# Reading a Three-Helix Binder Against the Repressor MraZ

## The site and the starting design

What would you place opposite a lysine that sits on a strand, with arginines on the strands nearby and small, flexible loops close at hand? That lysine is the most distinctive feature of this site on the transcriptional regulator MraZ from Acidobacteriaceae. The binder is a 78-residue minibinder made of three helices. All structures and outcomes here are computed, not measured: plausible, but untested, output of a structural model.

Target sequence: MFRGNHPTRVDEKGRLKLPADFKRRIDEQYGSQFFITSKDGKVAEIYPLQEWEKVEQKLAQIPNMNPAKKKFLDRVNYYGQMVEMDAQGRVLLPQILRESAQVTGDVVVFGMQSYLEVANHEAFKQNMELNPMTAEDEQALAEFGL

Starting design: SLLVRLARKELAKMISKSAIRELGREVEKDYREDMAELAQLLRRAKSRRDRREVLRIARLVREDHEIMMALIRAALAA

The two are predicted to dock like this:
């Protein structure tokens, strides 16, 4: 449903106001509870609690001996915090993510179907410049009619 | 509703009418920003379905704003 990006700002208190169209979906399909985390500390990932619970259900199916499970859990628990949205649709980004992912000041917010991704605006622009679309990428997408 | 529950929780923590008035100013600023964002989405909408969805969201944002301001006014009047 949602297209494009939502350039915005994280305020001096570390709060992010959720885009109005995404907040409407949250009000209709979810609630005020979120798990905000990161897989790599380079972006913030804002999950409605119900969507994070689906991730946890899938994780429970992975054998505990699988070293990837521990790596994943270490990172998402290190960065992750339960957060409740306020009446104006703001969430407080965990301090560890504001530091690690530089999700302070100017940021961009992307809809990732089941969660929001938040990235430092300048860092995101630089990443796109360093990782341009290649002919290989275009060919791979063409295999799916793009 | 979720809005009313969250708003009452937030207002219950406020011990002064000065803090409630500051919340009201923040709410008005947020509303203006939401409506500006939705206006931009409307200008960029490519289909009638997308236009209708943006207008639906805008109506609901306005309705929520009216509820929030009513709760703030009631708290200031008490």
């Amino acid at each position: 449903m949602f297209r494009g990006n939502h350039p915005t700002r994280v305020d001096e208190k570390g709060r992010l106001k959720l885009p109005a169209d995404f907040k409407r979906r949250i009000d209709e399909q979810y609630g005020s509870q979120f798990f905000i985390t990161s897989k790599d500390g380079k972006v913030a990932e804002i999950y409605p609690l119900q969507e994070w619970e689906k991730v946890e259900q899938k994780l429970a199916q992975i054998p505990n001996m699988n070293p990837a499970k521990k790596k994943f859990l270490d990172r998402v628990n290190y960065y992750g915090q339960m957060v409740e949205m306020d009446a104006q649709g703001r969430v407080l980004l965990p301090q560890i993510l504001r530091e690690s992912a530089q999700v302070t000041g100017d940021v961009v917010v992307f809809g990732m179907q089941s969660y929001l991704e938040v990235a430092n605006h300048e860092a995101f622009k630089q990443n796109m410049e360093l990782n341009p679309m290649t002919a290989e990428d275009e060919q791979a997408l063409a295999e799916f009619g793009l | 509703s979720l809005l009313v529950r969250l708003a009452r929780k937030e207002l219950a923590k406020m011990i002064s009418k000065s803090a409630i008035r500051e919340l009201g100013r923040e709410v008005e600023k947020d509303y203006r920003e939401d409506m500006a964002e939705l206006a931009q989405l409307l200008r960029r909408a490519k289909s009638r379905r997308d236009r209708r969805e943006v207008l639906r969201i805008a109506r609901l944002v306005r309705e929520d704003h009216e509820i929030m301001m009513a709760l703030i006014r009631a708290a200031l009047a008490a």

The lysine is the target's Lys17. In the starting model, Asp30 and Asp34 on binder helix 2 form salt bridges with Arg90 and Lys17, while Glu26 reaches Arg15 and Arg90. Helix 1 lies along the target's loops from Gly31 to Ser32 and from Met85 to Gly89. Helix 3 borders the target helix that carries Arg24 and Glu28.

Each trial changes the incumbent, the best design so far, which at first is the starting design. Mutations stay only if the trial replaces the incumbent.

## Helix 2 beside Lys17 and Ala20

Trial 1. What happens with Leu3→Phe + Leu38→Arg, on helices 1 and 2 of the binder?

Result: the variant ranks far worse, and the incumbent stays. Leu3 only grazes the target's Ala87, while Leu38 rests against Ala20. The model finds no reliable complex for the variant, so its new contacts cannot be read. A charged Arg is probably a poor neighbor for Ala20, but the pair is not separated here.

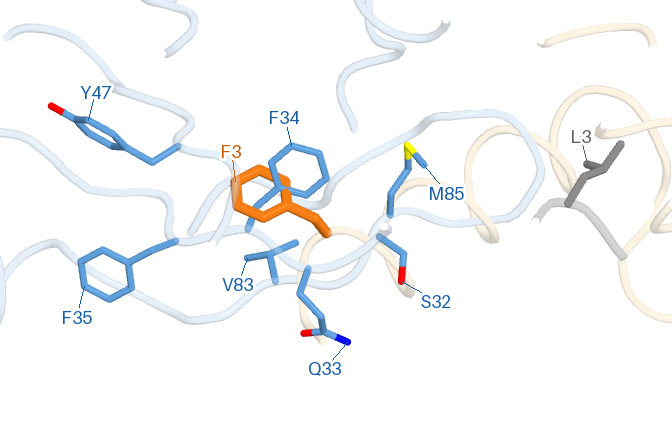
Leu3→Phe laid onto the earlier design's pose, near the target's Phe34, Val83 and Met85; old side chain gray, new one orange, target residues blue. The close-ups each come from a single predicted structure, whose polar contacts are dashed; the description keeps to bonds found in a majority of the models.

Trial 2. And Glu37→Arg + Leu38→Gln, neighbors on helix 2?

Result: predicted affinity falls sharply, so the incumbent stays. Glu37 hydrogen-bonds to the target's His6 and to the backbone of Ala20, and touches Pro19, though it also sits near the like-charged Asp21. Again no dependable pose emerges. Arg could ease the repulsion from Asp21, but that does not rescue this pair; polar Gln in place of Leu38 may add to the cost.

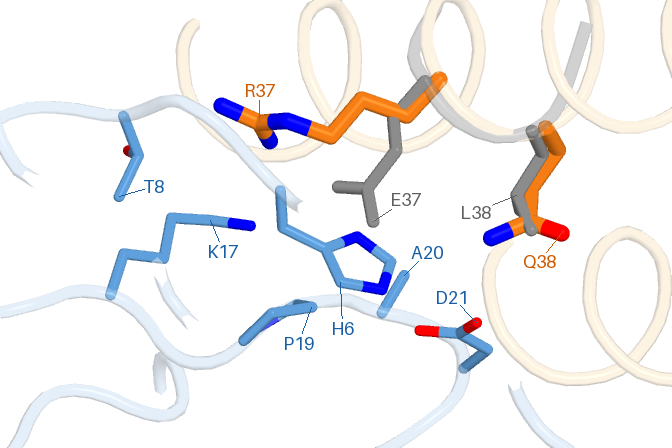
Glu37→Arg and Leu38→Gln laid onto the earlier design's pose, near the target's His6, Pro19, Ala20 and Asp21.

Trial 3. How does Asp30→Asn + Met68→Glu fare, one on helix 2 and one on helix 3?

Result: it is computed to be strongly unfavorable, and the incumbent stays. Asp30 touches the target's Lys17 and pairs with Arg90; Met68 lies against Ala87. The variant's binding arrangement is too uncertain to interpret. Asn gives up a charge and Glu brings one to a nonpolar contact, but which matters more is unresolved.

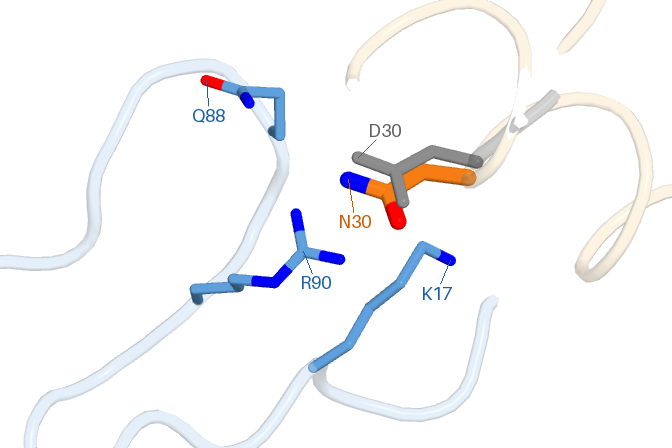
Asp30→Asn laid onto the earlier design's pose, near the target's Lys17, Gln88 and Arg90.

Trial 4. What of Ala7→Trp + Asp34→Gln, a much larger residue on helix 1 and a neutral one on helix 2?

Result: the variant scores far below the incumbent, which stays. Asp34 holds a salt bridge with the target's Lys17 and also touches Ala20; Ala7 makes only slight contact with Ala87. The model offers no trustworthy replacement contacts. Neutral Gln cannot form that salt bridge, a likely loss, although the bulk of Trp may also contribute.

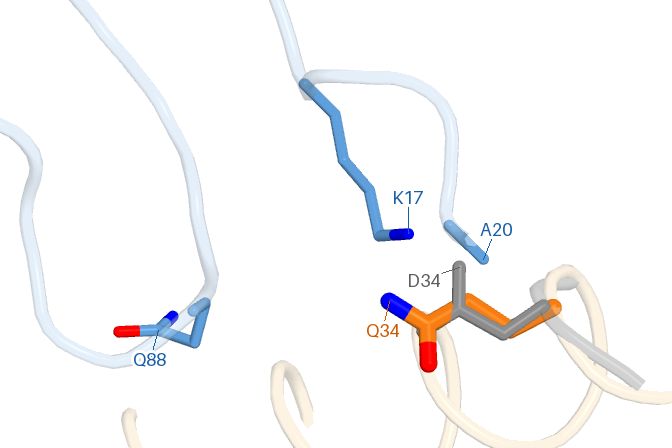
Asp34→Gln laid onto the earlier design's pose, near the target's Lys17, Ala20 and Gln88.

Trial 5. Does Glu37→Arg + Arg56→Val, on helices 2 and 3, change the picture?

Result: the modelled interface deteriorates badly, and the incumbent stays. Glu37 has the contacts described in Trial 2, and Arg56 forms a salt bridge with the target's Glu28, which uncharged Val cannot keep. No clear pose is available. Glu37→Arg now appears in two heavy losses with different partners, which casts doubt on it without isolating it.

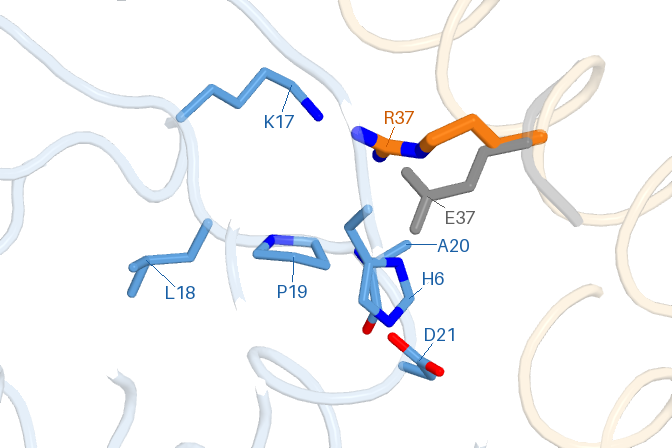
Glu37→Arg laid onto the earlier design's pose, near the target's His6, Pro19, Ala20 and Asp21.

Trial 6. What do two aromatic rings do on helix 2, in Leu23→Phe + Leu38→Phe?

Result: the variant ranks worse, so the incumbent stays. Phe23 keeps the contact with the target's Gln88 and adds Ala87; Phe38 still meets Ala20. Asp30 and Glu33 even gain contacts with Lys17. The listed contacts do not explain the loss.

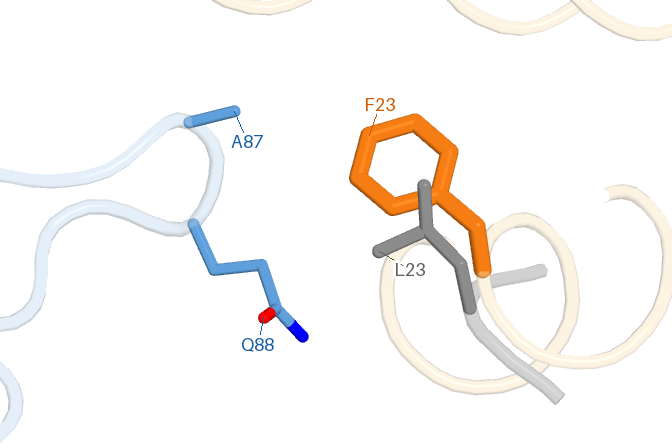
Leu23→Phe, near the target's Ala87 and Gln88.

## Helix 1 against the loops

Trial 7. What follows from Leu2→Ile + Leu3→Phe, at the start of helix 1?

Result: predicted affinity rises, and this variant becomes the incumbent, carrying both mutations forward. Residue 2 moves from the target's Gly31 and Ser32 to Asp27 and Gly31, with a hydrogen bond from its own backbone to Asp27. Residue 3 goes from a slight touch on Ala87 to contact with Lys23, Asp27 and Met85. The larger Phe plausibly covers more surface. Since Leu3→Phe also occurs in Trial 1, suspicion there shifts toward Leu38→Arg, unless Ile2 is what makes Phe3 work.

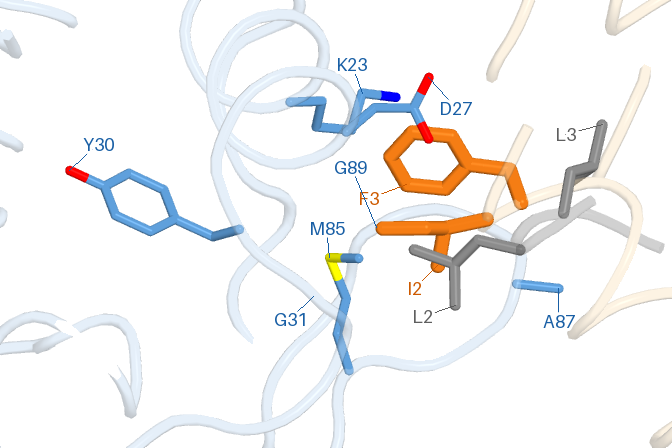
Leu2→Ile and Leu3→Phe, near the target's Lys23, Asp27, Gly31 and Met85.

Trial 8. How does Leu6→Ile + Glu10→Tyr affect the middle of helix 1?

Result: it is computed to be unfavorable, and the incumbent stays. Ile6 keeps Leu6's contacts with the target's Ser32, Met85, Asp86 and Ala87, while Tyr10 meets Ala87 more firmly than Glu10 did. Elsewhere, Asp30 loses its hydrogen bond to Gln88, and Glu37 loses the one to the backbone of Ala20. Those losses may outweigh the local gain.

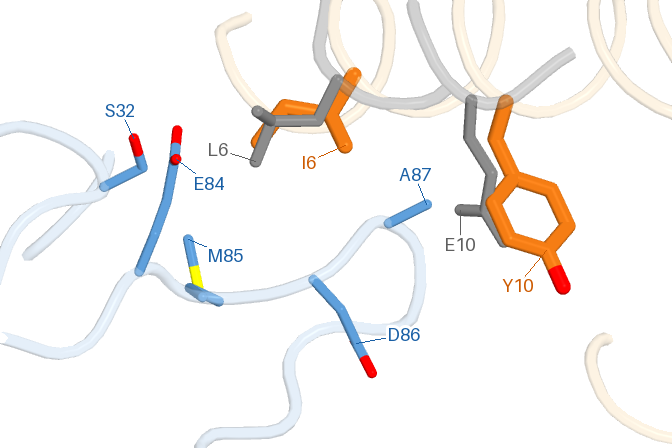
Leu6→Ile and Glu10→Tyr, near the target's Ser32, Met85, Asp86 and Ala87.

Trial 9. What if Phe3→Val + Met68→Ile changes the size and shape of two nonpolar residues, on helices 1 and 3?

Result: the variant scores below the incumbent, which stays. Phe3's contacts with the target's Lys23, Asp27 and Met85 shrink to slight touches by Val3, and residue 68 loses even its light contact with Ala87. Val is probably too small to fill Phe's place, though the two mutations are not separated.

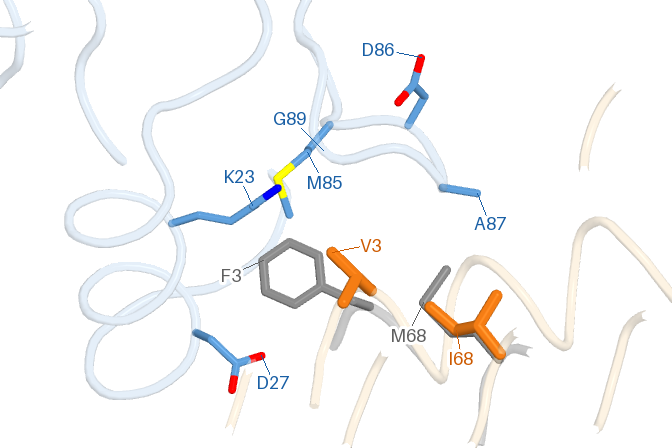
Phe3→Val and Met68→Ile, near the target's Lys23, Asp27, Met85 and Ala87.

## Charged strands and the tip of helix 1

Trial 10. Can tyrosines serve on helices 2 and 3, in Glu26→Tyr + Leu60→Tyr?

Result: predicted affinity drops by a large margin, and the incumbent stays. Glu26 forms a salt bridge with the target's Arg15 and a hydrogen bond to Gln88; Leu60 lies against Arg24. The variant's pose is not reliable enough to show what replaces them. Tyr lacks the negative charge that suits Arg15, a likely part of the cost.

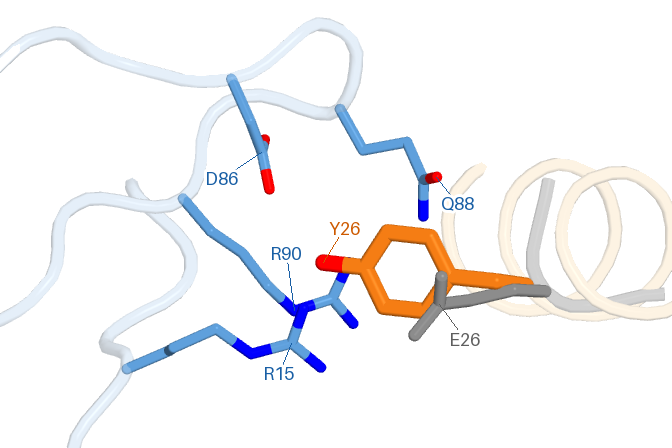
Glu26→Tyr laid onto the earlier design's pose, near the target's Arg15, Gln88 and Arg90.

Trial 11. What does Phe3→Asn + Ile15→Thr do, on helix 1 and in a binder loop?

Result: the variant ranks level with the incumbent, which stays. Asn3 gives up Phe3's contacts with the target's Asp27 and Met85, but hydrogen-bonds to Lys23 and to the backbone of Asp86 and Ala87. Residue 15 makes no lasting contact before or after. New polar contacts may roughly balance the lost nonpolar ones.

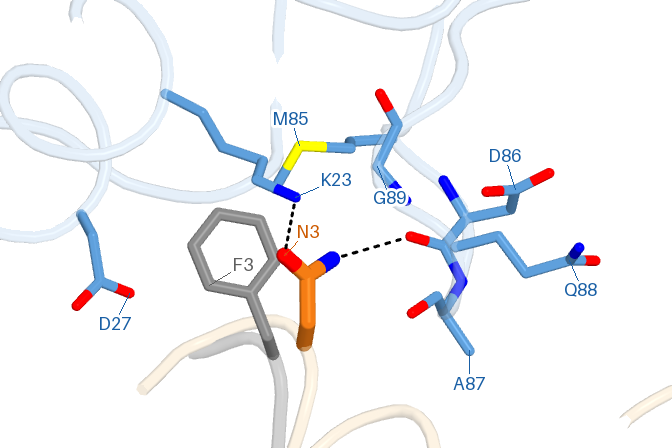
Phe3→Asn, near the target's Lys23, Asp27, Met85, Asp86 and Ala87.

Trial 12. And Lys9→Arg + Asp30→Ser, on helices 1 and 2?

Result: the modelled interface improves, and the variant becomes the incumbent with both mutations. Arg9 forms a salt bridge with the target's Glu84, where Lys9 made only slight contact. Ser30 loses Asp30's salt bridge with Arg90 but hydrogen-bonds to Lys17 through both side chain and backbone, and Glu33 now pairs with Lys17 as well. Opposite charges at Glu84 and Lys17 plausibly help; the two mutations' shares are unknown.

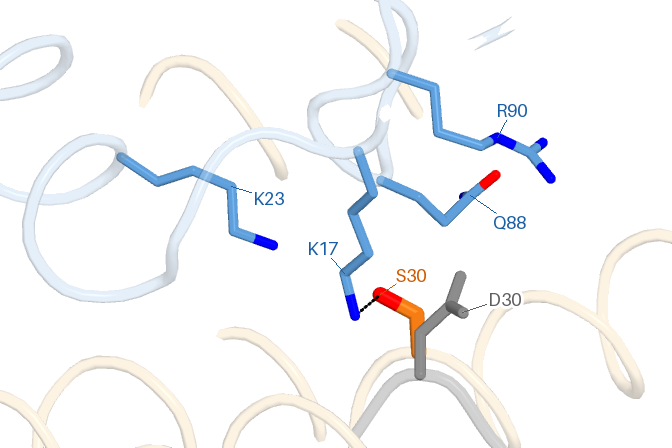
Asp30→Ser, near the target's Lys17, Gln88 and Arg90.

Trial 13. What becomes of the helix 1 tip with Ile2→Asn + Phe3→Leu?

Result: the variant ranks worse, and the incumbent stays. Asn2 loses the backbone hydrogen bond to the target's Asp27 and merely brushes Gly31 and Ser32. Leu3 trades Lys23 and Met85 for Ala87. Arg5 gains a salt bridge with Glu84, but Glu33 loses its own with Lys17. Reduced nonpolar contact at the tip is a likely cause.

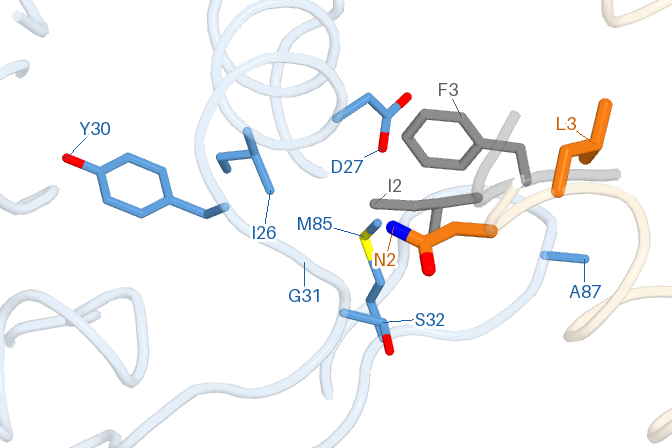
Ile2→Asn and Phe3→Leu, near the target's Asp27, Gly31, Ser32, Met85 and Ala87.

## The Ala87–Gln88 loop and the flanking helices

Trial 14. How does Leu23→Trp + Val27→Ala, one residue growing and one shrinking on helix 2, perform?

Result: it is computed to be favorable, and the variant becomes the incumbent with both mutations. Trp23 lies against the target's Ala87, where Leu23 only skimmed Gln88; residue 27 touches Gln88 lightly either way. Glu10 also gains contact with Asp86 and Ala87. The broad surface of Trp plausibly helps, though its partner's share is not isolated.

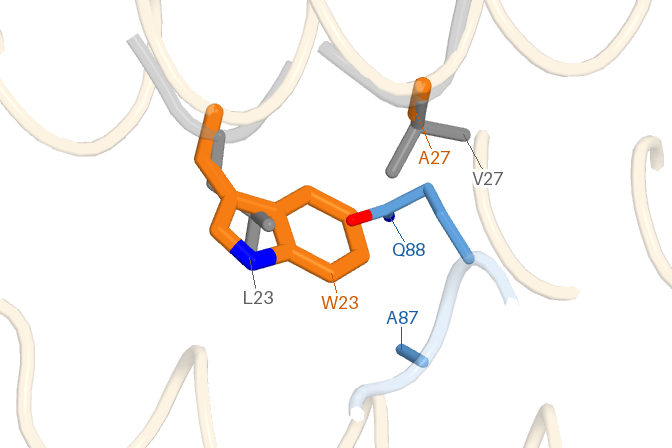
Leu23→Trp and Val27→Ala, near the target's Ala87 and Gln88.

Trial 15. What does Glu33→Ile + Ile57→Lys do, removing a charge from helix 2 and adding one to helix 3?

Result: predicted affinity is essentially unchanged, and the incumbent stays. Ile33 still touches the target's Lys17 but loses the salt bridge. Lys57 keeps contact with Arg24 and gains a salt bridge with Asp21, while Arg56 loses its pairing with Glu28. These gains and losses may cancel.

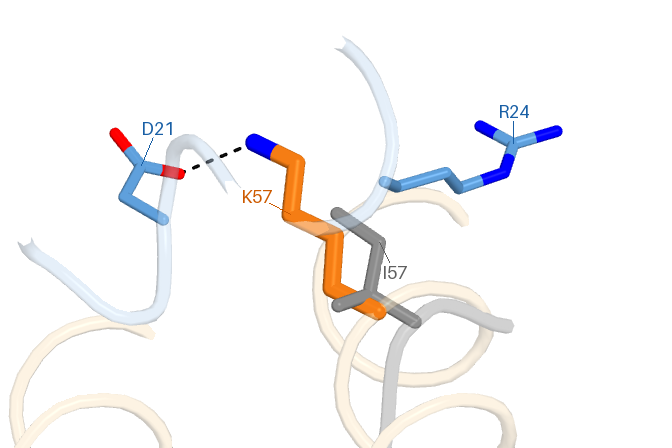
Ile57→Lys, near the target's Asp21 and Arg24.

Trial 16. Finally, what happens with Leu6→Arg + Glu10→Leu on helix 1?

Result: the variant ranks far worse, and the incumbent stays. Arg6 forms a salt bridge with the target's Glu84, but Arg9 loses its own there, and the contacts with Ser32 and Asp86 disappear. Leu10 keeps none of Glu10's contacts with Asp86 and Ala87. The new charge pair probably replaces an old one rather than adding to it.

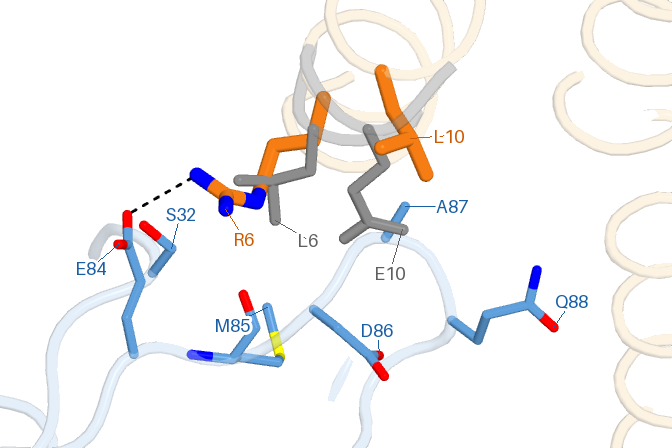
Leu6→Arg and Glu10→Leu, near the target's Ser32, Glu84, Met85, Asp86 and Ala87.

## The best design and what the site favors

The overall best is the variant from Trial 14, which combines Leu2→Ile, Leu3→Phe, Lys9→Arg, Leu23→Trp, Val27→Ala and Asp30→Ser. It ranks far better than the starting design, and its modelled interface is confident.

Final design: SIFVRLARRELAKMISKSAIREWGREAEKSYREDMAELAQLLRRAKSRRDRREVLRIARLVREDHEIMMALIRAALAA

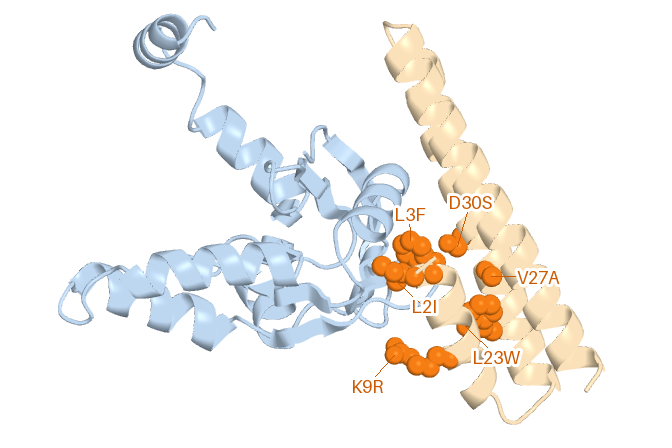
The whole final complex, with the target pale blue, the binder pale orange, and the side chains that differ from the start as orange spheres.

On helix 1, the predictions favor nonpolar residues at 2, 3 and 6 against the loops and the nearby Lys23 and Asp27. Phe is the strongest candidate at 3: Val and Leu appear there in losing pairs, while Asn holds level. Arg9 suits the target's Glu84, and Glu10 is best kept, since both pairs that replace it, each also altering Leu6, do worse.

On helix 2, the predictions favor acids facing the basic strands: Glu26 toward Arg90 and Asp34 toward Lys17. Position 30 does not need a charge, as Ser serves well there, and at 33 Ile may do as well as Glu. Trp23 is favored beside Ala87, and Leu38 beside Ala20.

On helix 3, Leu60 is worth keeping next to Arg24, while 57 appears to tolerate either Ile or Lys.

The changes to avoid are Arg at 37, polar or charged residues at 38, and the loss of the acids at 26 and 34. These warnings come from paired mutations, so each remains a strong suspicion rather than an isolated effect.